A minibinder against cell division protein ZapA

Our starting design was an 80-residue minibinder, two helices joined by a loop, lying along the helical surface of ZapA from Bacteroidales. The structures and every effect on binding described here were computed, and none was measured.

Target sequence: MRDKLNITIRIADQPRMYLSIPPEEEEVVRRAEANINELWRNWTKRFKDKTHGEILAMVAFRFAQLYFDNEARVAEVESLLATLEKDLDERLLGVEAD

Starting design: DKEERKREVAKIKKEKNEEFKEFKKYLRRKVKKPIESKGSPEEVKKFKKELRKEFYKFQDVMWELSWKLMNLEPEFLFEN

The predicted pose of the binder on its target:
């Protein structure tokens, strides 16, 4: 057997999803399932005027929104860090090069 | 109840913005000191590695704060 794990996950009230994944990825997959379903369960209680499909769309958008917001901030800080590292290198190399 | 959730959302958003701003200031201050103190190439390499470790800790904090926001006030996604 080629180190693949067959698992089943269920997102919200949707049909089961059958996945074949590397065993080392199971923890992340289960964590994703648990966190999505926690949000789903909480929001179905809070937004009783929304369909389950609308709430699932809200959950998906929220994860994407927060992912890309953090990605943008992390990228900005990494860019600053790279600039500062370059300044350090140039101060050392520039003096020696001449 | 509703007002308390609004205050919690605002608190976490403020904390996230402050962490972002303070980390940028921290990086600028930390680089300024070694430049003034004439580090060797080996000391500069070690210092850059340490800054990268601090950057990864910053990433973790930003994600932790985003997880706290995940369950709070989804209404601002649909209101207005």
């Amino acid at each position: 057997m080629r180190d693949k794990l067959n698992i089943t996950i269920r997102i919200a009230d949707q049909p089961r999803m059958y996945l074949s994944i590397p065993p080392e990825e199971e923890e992340v997959v289960r964590r994703a399932e648990a966190n999505i379903n926690e949000l789903w369960r909480n929001w179905t209680k809070r937004f009783k005027d929304k369909t389950h499909g609308e709430i699932l769309a809200m959950v998906a958008f929220r994860f994407a929104q927060l992912y890309f917001d953090n990605e943008a901030r992390v990228a900005e800080v990494e860019s600053l860090l790279a600039t500062l590292e370059k300044d350090l290198d140039e101060r050392l190399l520039g003096v020696e090069a001449d | 109840d509703k007002e308390e959730r609004k205050r919690e959302v605002a608190k976490i958003k403020k904390e996230k913005n402050e962490e972002f701003k303070e980390f940028k200031k921290y990086l600028r201050r930390k680089v300024k000191k070694p430049i003034e103190s004439k580090g060797s190439p080996e000391e500069v390499k070690k210092f850059k590695k340490e800054l990268r470790k601090e950057f990864y800790k910053f990433q973790d904090v930003m994600w932790e704060l985003s997880w706290k926001l995940m369950n709070l006030e989804p209404e601002f996604l649909f209101e207005n």

Both binder helices lined a hydrophobic stripe running from target V74 to L92, with binder F55 against target V74, V77 and L81. Alongside it, binder K16, K24, K48 and R52 formed salt bridges with target acids. The far end of the second helix reached a patch around target W43, R46 and F47. Each mutant was built on the best design so far, which we call the working design.

1. When we introduced I35->A, K48->Y and S66->I, what we saw was far looser predicted binding. The mutant could not be placed reliably, so we had only the old contacts to go on. Binder I35 had rested against target L88 and R91, binder K48 had paired with target D89, and binder S66 had hydrogen-bonded to target N70. Losing any of these might have contributed, and we kept the starting design.

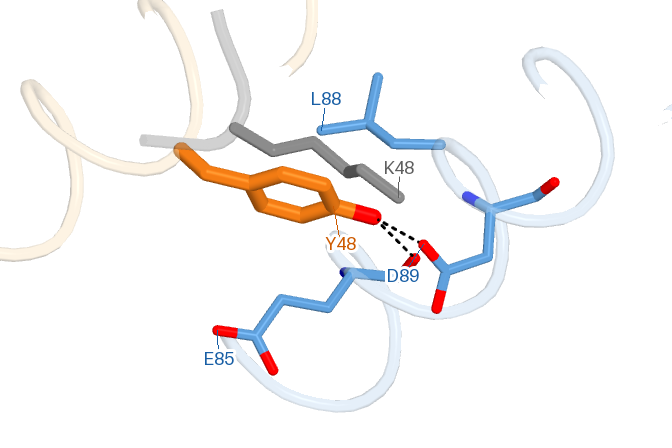
K48->Y near target E85, L88 and D89, with the old side chain gray, the new one orange and target residues blue. Only one of the repeated predictions is pictured each time, with dashes for its possible hydrogen bonds; some don't hold up in repeat predictions, and the text doesn't count them.

2. With R28->Y, G39->D and K48->D introduced, the predicted affinity fell sharply. Binder Y28 lost the arginine's contact with target L80, and D39 in the binder's loop found no lasting partner. Binder D48 gave up the salt bridge to target D89 and put a negative charge beside target E85, making repulsion a plausible part of the loss.

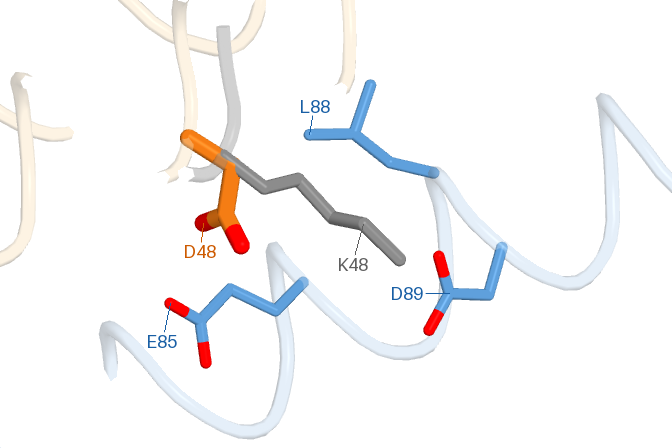
K48->D near target E85, L88 and D89.

3. Computed for L51->A, R52->H and F58->I: weaker binding to the target. In the second helix, A51 only grazed target L81, and I58 lost the phenylalanine's contacts with target V74 and V77. Binder H52 made a hydrogen bond to target E78 where the arginine had formed salt bridges with both E78 and E85. Packing and charge pairing had thinned together, so we could not separate their effects.

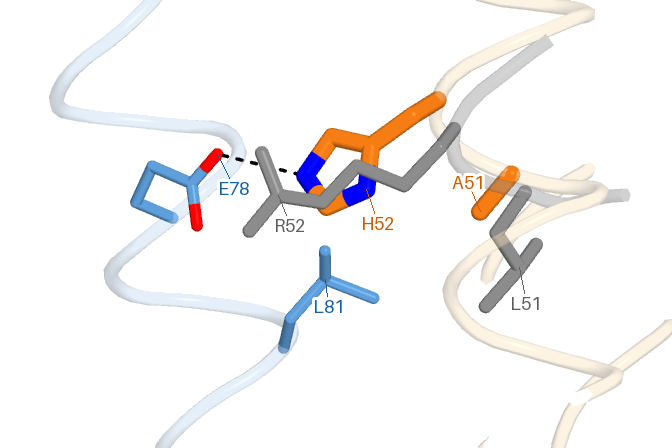
R52->H and L51->A near target E78 and L81, with the old binder laid onto the new pose.

4. When we introduced E64->D, predicted binding stayed about level. Neither acid at this second-helix position made a lasting contact with the target, which probably explains why shortening it mattered little. The starting design remained our working design.

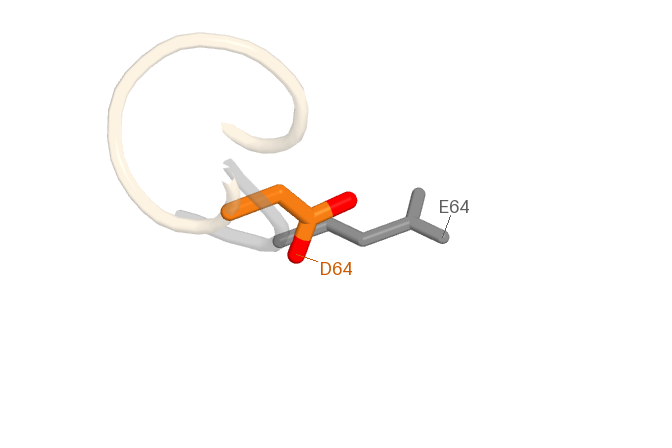
E64->D, with no target residue close enough to be drawn.

5. With F20->Q, N71->D and P74->G introduced, the predicted affinity rose. In the first helix, Q20 kept the phenylalanine's contact with target V77 and added hydrogen bonds to target R73 and E76. Binder D71 retained the asparagine's contacts, gaining a hydrogen bond to target W43 and a salt bridge with target R46. Binder G74 only brushed target W43 and F47, where proline had sat snugly. The new polar contacts may have outweighed that loss, and all three edits entered the working design.

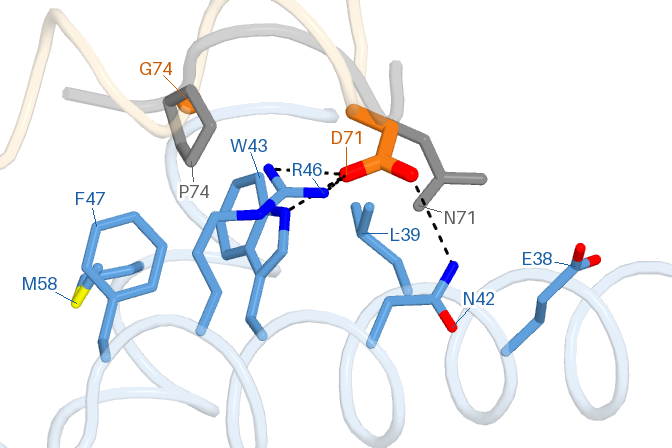
N71->D and P74->G near target L39, N42, W43, R46 and F47.

6. Computed for Q20->K, W63->F and E75->T: weaker binding to the target. Binder K20 paired with target E76 but brought a positive charge close to target R73, whereas neutral glutamine had hydrogen-bonded to both. Binder F63 lost most of the tryptophan's contact around target N70. Binder T75 reached target W43 and F47 as well as R46, yet the combination was not kept.

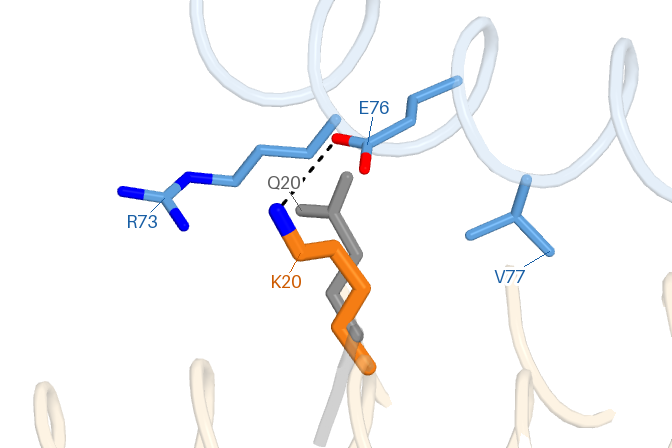
Q20->K near target R73, E76 and V77.

7. When we introduced L27->W, P41->L and N80->D, what we saw was looser predicted binding. In the first helix, W27 lost the leucine's contact with target L81 and only skimmed target L84, suggesting that the large ring fitted poorly. Binder L41 met target L92 instead of L93, and the binder's last residue, already marginal, drifted out of contact.

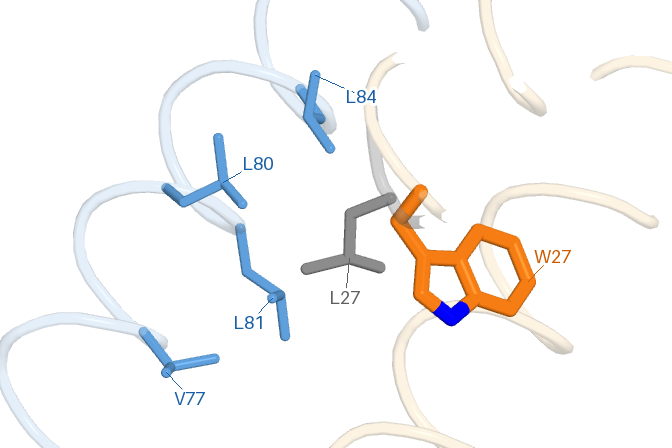
L27->W near target V77, L80, L81 and L84.

8. With K16->R, M70->V and E75->V introduced, the predicted affinity rose. Binder R16 kept the salt bridge to target D69 but lost the hydrogen bond to target N70. Binder V70 still met target L66 while giving up the methionine's reach to target L39 and F63. Binder V75 lay against target W43, R46 and F47, where glutamate had met only R46, and binder E79 replaced D71 as that arginine's salt-bridge partner. Valine against aromatic rings was an appealing explanation, but threonine had made the same contacts in mutant 6, so we could not credit it alone. All three edits were carried forward.

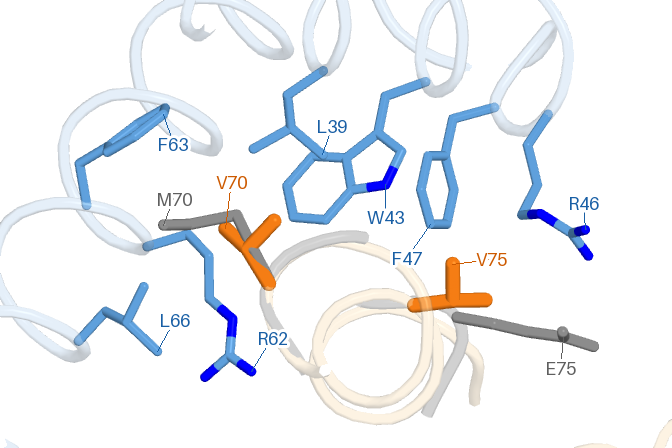
M70->V and E75->V near target L39, W43, R46, F47, R62, F63 and L66.

9. Computed for V31->A, L51->M and E79->G: weaker binding to the target. Binder A31 still touched target L84 but no longer reached L88, while binder M51 preserved the contact with target L81. Glycine in the binder's tail removed both the salt bridge to target R46 and a contact with target F47. Either shortened side chain could have accounted for the decline.

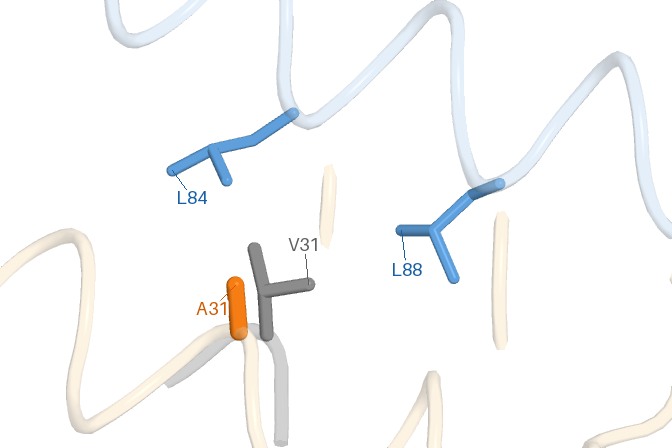
V31->A near target L84 and L88.

10. When we introduced Q59->K, what we saw was tighter predicted binding. This lone edit in the second helix earned the credit, but the contacts did not explain it: lysine lay against target V74 just as glutamine had, with no new salt bridge. K59 joined the working design.

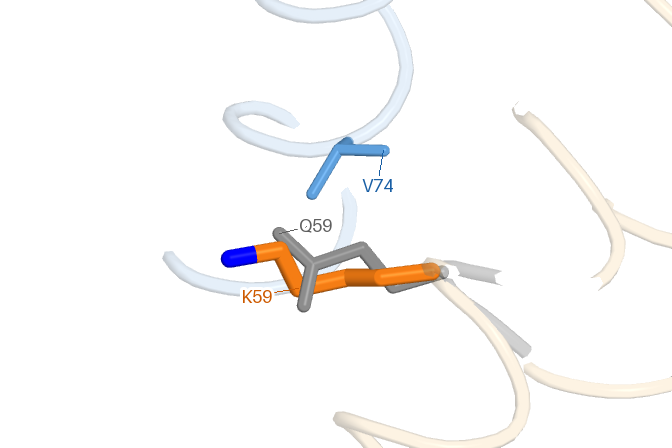
Q59->K near target V74.

11. With L51->S, W63->Y and E79->Q introduced, the predicted affinity fell. Binder Y63 kept the contacts with target L66 and N70 and added a hydrogen bond to target E71. However, small, polar binder S51 scarcely reached target L81, and neutral binder Q79 lost the salt bridge to target R46. Those losses probably outweighed the new bond.

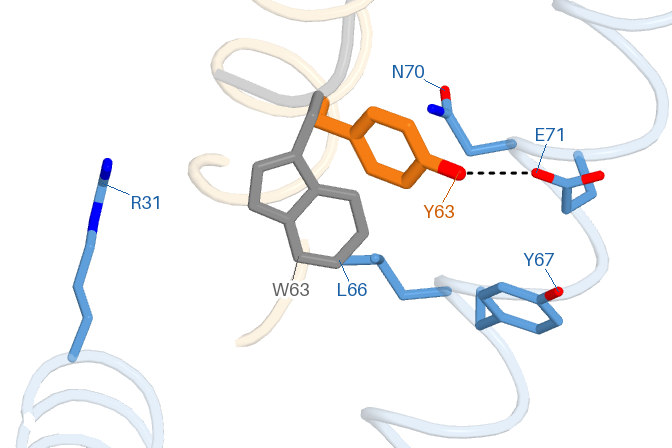
W63->Y near target L66, Y67, N70 and E71.

12. Computed for V75->W: weaker binding to the target. Binder V75 had nestled against target W43, R46 and F47, but tryptophan kept only the contact with R46. Since both valine and threonine had reached the aromatic rings, we inferred that this spot accommodated a compact, branched side chain more easily than a bulky one.

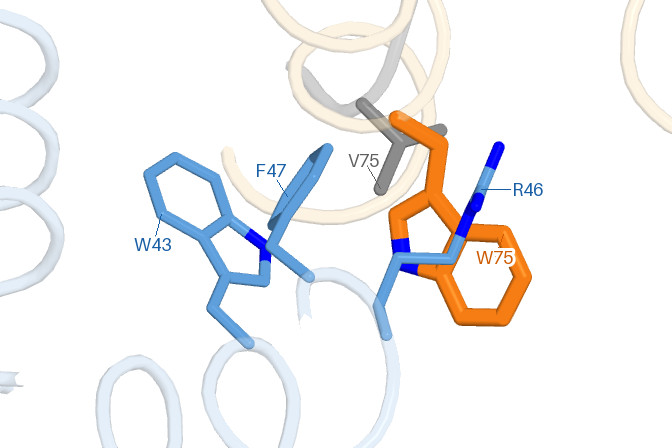
V75->W near target W43, R46 and F47.

13. When we introduced W67->V, predicted binding held roughly steady. The binder's tryptophan had lain against target N35 and F63, whereas valine made only glancing contacts with target N35 and L66. Binder V70 picked up target R62 and F63, perhaps compensating. The working design kept W67.

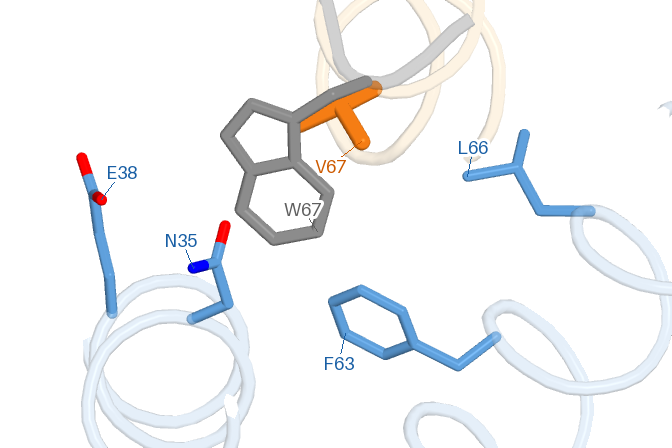
W67->V near target N35, E38, F63 and L66.

14. With R16->E, K48->M and F58->Y introduced, the predicted affinity fell steeply. Binder E16 traded a salt bridge with target D69 for one with target R73, and binder Y58 still met target V77. Binder M48 lay against target E85 and L88 but could not pair with D89. Every replacement of K48 had now accompanied a large predicted loss, which pointed to its positive charge, although it was never edited alone.

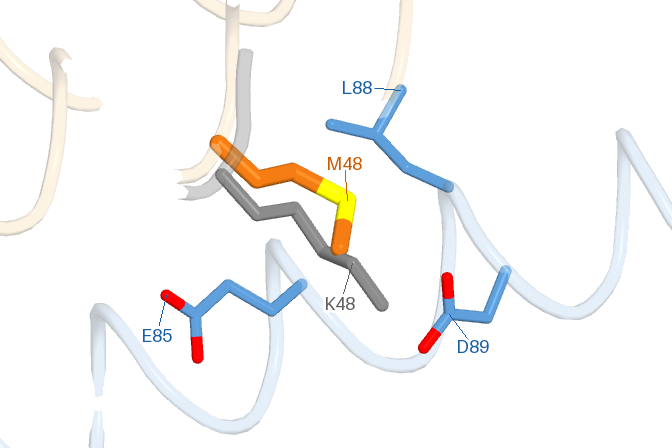
K48->M near target E85, L88 and D89.

15. Computed for K24->L: weaker binding to the target. In the first helix, leucine preserved the contacts with target V77 and L80 but lost the salt bridge to target E76. Lysine apparently served twice here, its carbon chain covering the hydrophobic stripe while its charged tip met the neighbouring acid. We kept K24.

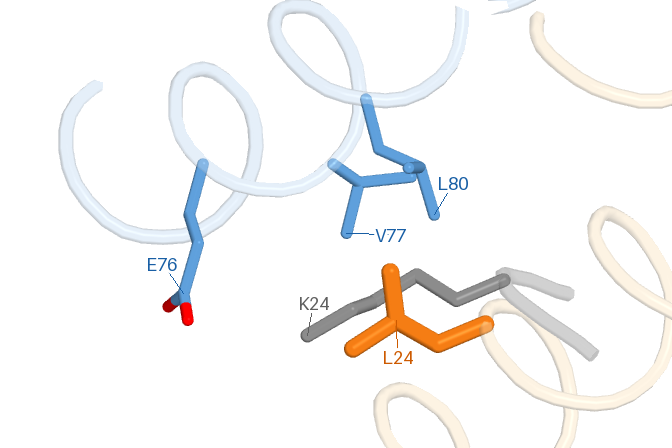
K24->L near target E76, V77 and L80.

16. When we introduced G39->A, predicted binding was essentially unchanged. Both residues only brushed target L92 from the binder's loop, so an extra methyl group probably had little to offer. The working design kept its glycine.

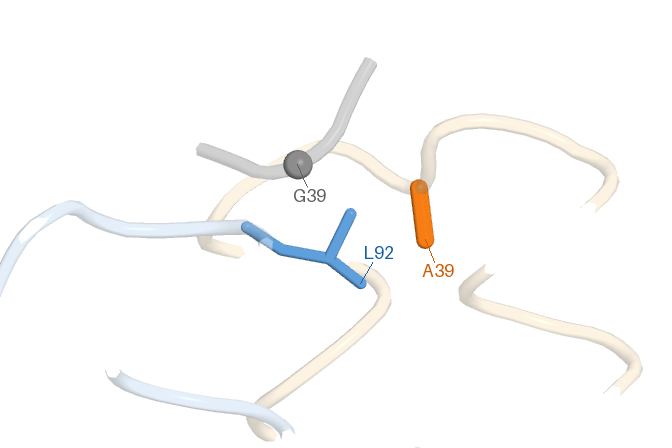
G39->A near target L92.

The best design overall was mutant 10, carrying K16->R, F20->Q, Q59->K, M70->V, N71->D, P74->G and E75->V. Its interface was modelled with confidence, and its predicted binding was far stronger than that of the start.

Final design: DKEERKREVAKIKKERNEEQKEFKKYLRRKVKKPIESKGSPEEVKKFKKELRKEFYKFKDVMWELSWKLVDLEGVFLFEN

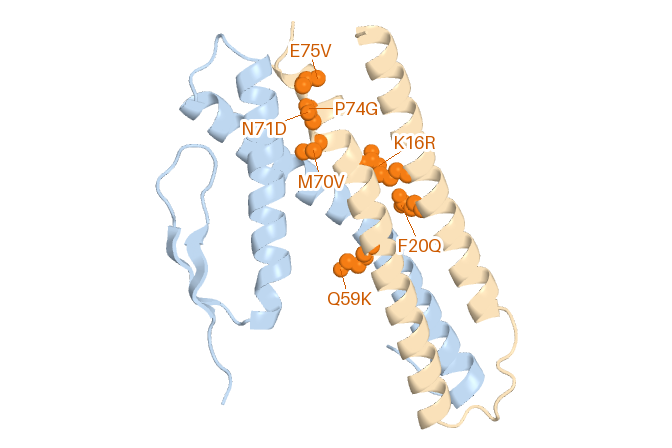
The whole final complex, with the target pale blue, the binder pale orange and side chains that differ from the start as orange spheres.

So what did this target want? The predictions favored well-fitted hydrophobic side chains along the stripe from target V74 to L93, supplied by binder L27, V31, L51, F55 and F58. Mutants that shrank 31, 51 or 58, or enlarged 27, fared worse, always with other edits present, and F55 was never varied.

Beside the stripe, they favored long, positive side chains: binder K24 for target E76, K48 for target D89, R52 for target E78 and E85, and R16 for target D69. The evidence was cleanest for K24. Lysine was also preferred at binder 59, for reasons unclear, while neutral Q20 appeared to suit the mixed charges of target R73 and E76.

At the other end, the predictions favored compact binder V75 against target W43 and F47, D71 hydrogen-bonding to target N42 and W43, and an acid at binder 79 for target R46. Binder positions 39, 64 and 67 tolerated the single edits tried. The changes to avoid, on these predictions, were bulk at binder 75, thinner packing on the stripe, and removing or reversing the positive charges that faced the target's acids.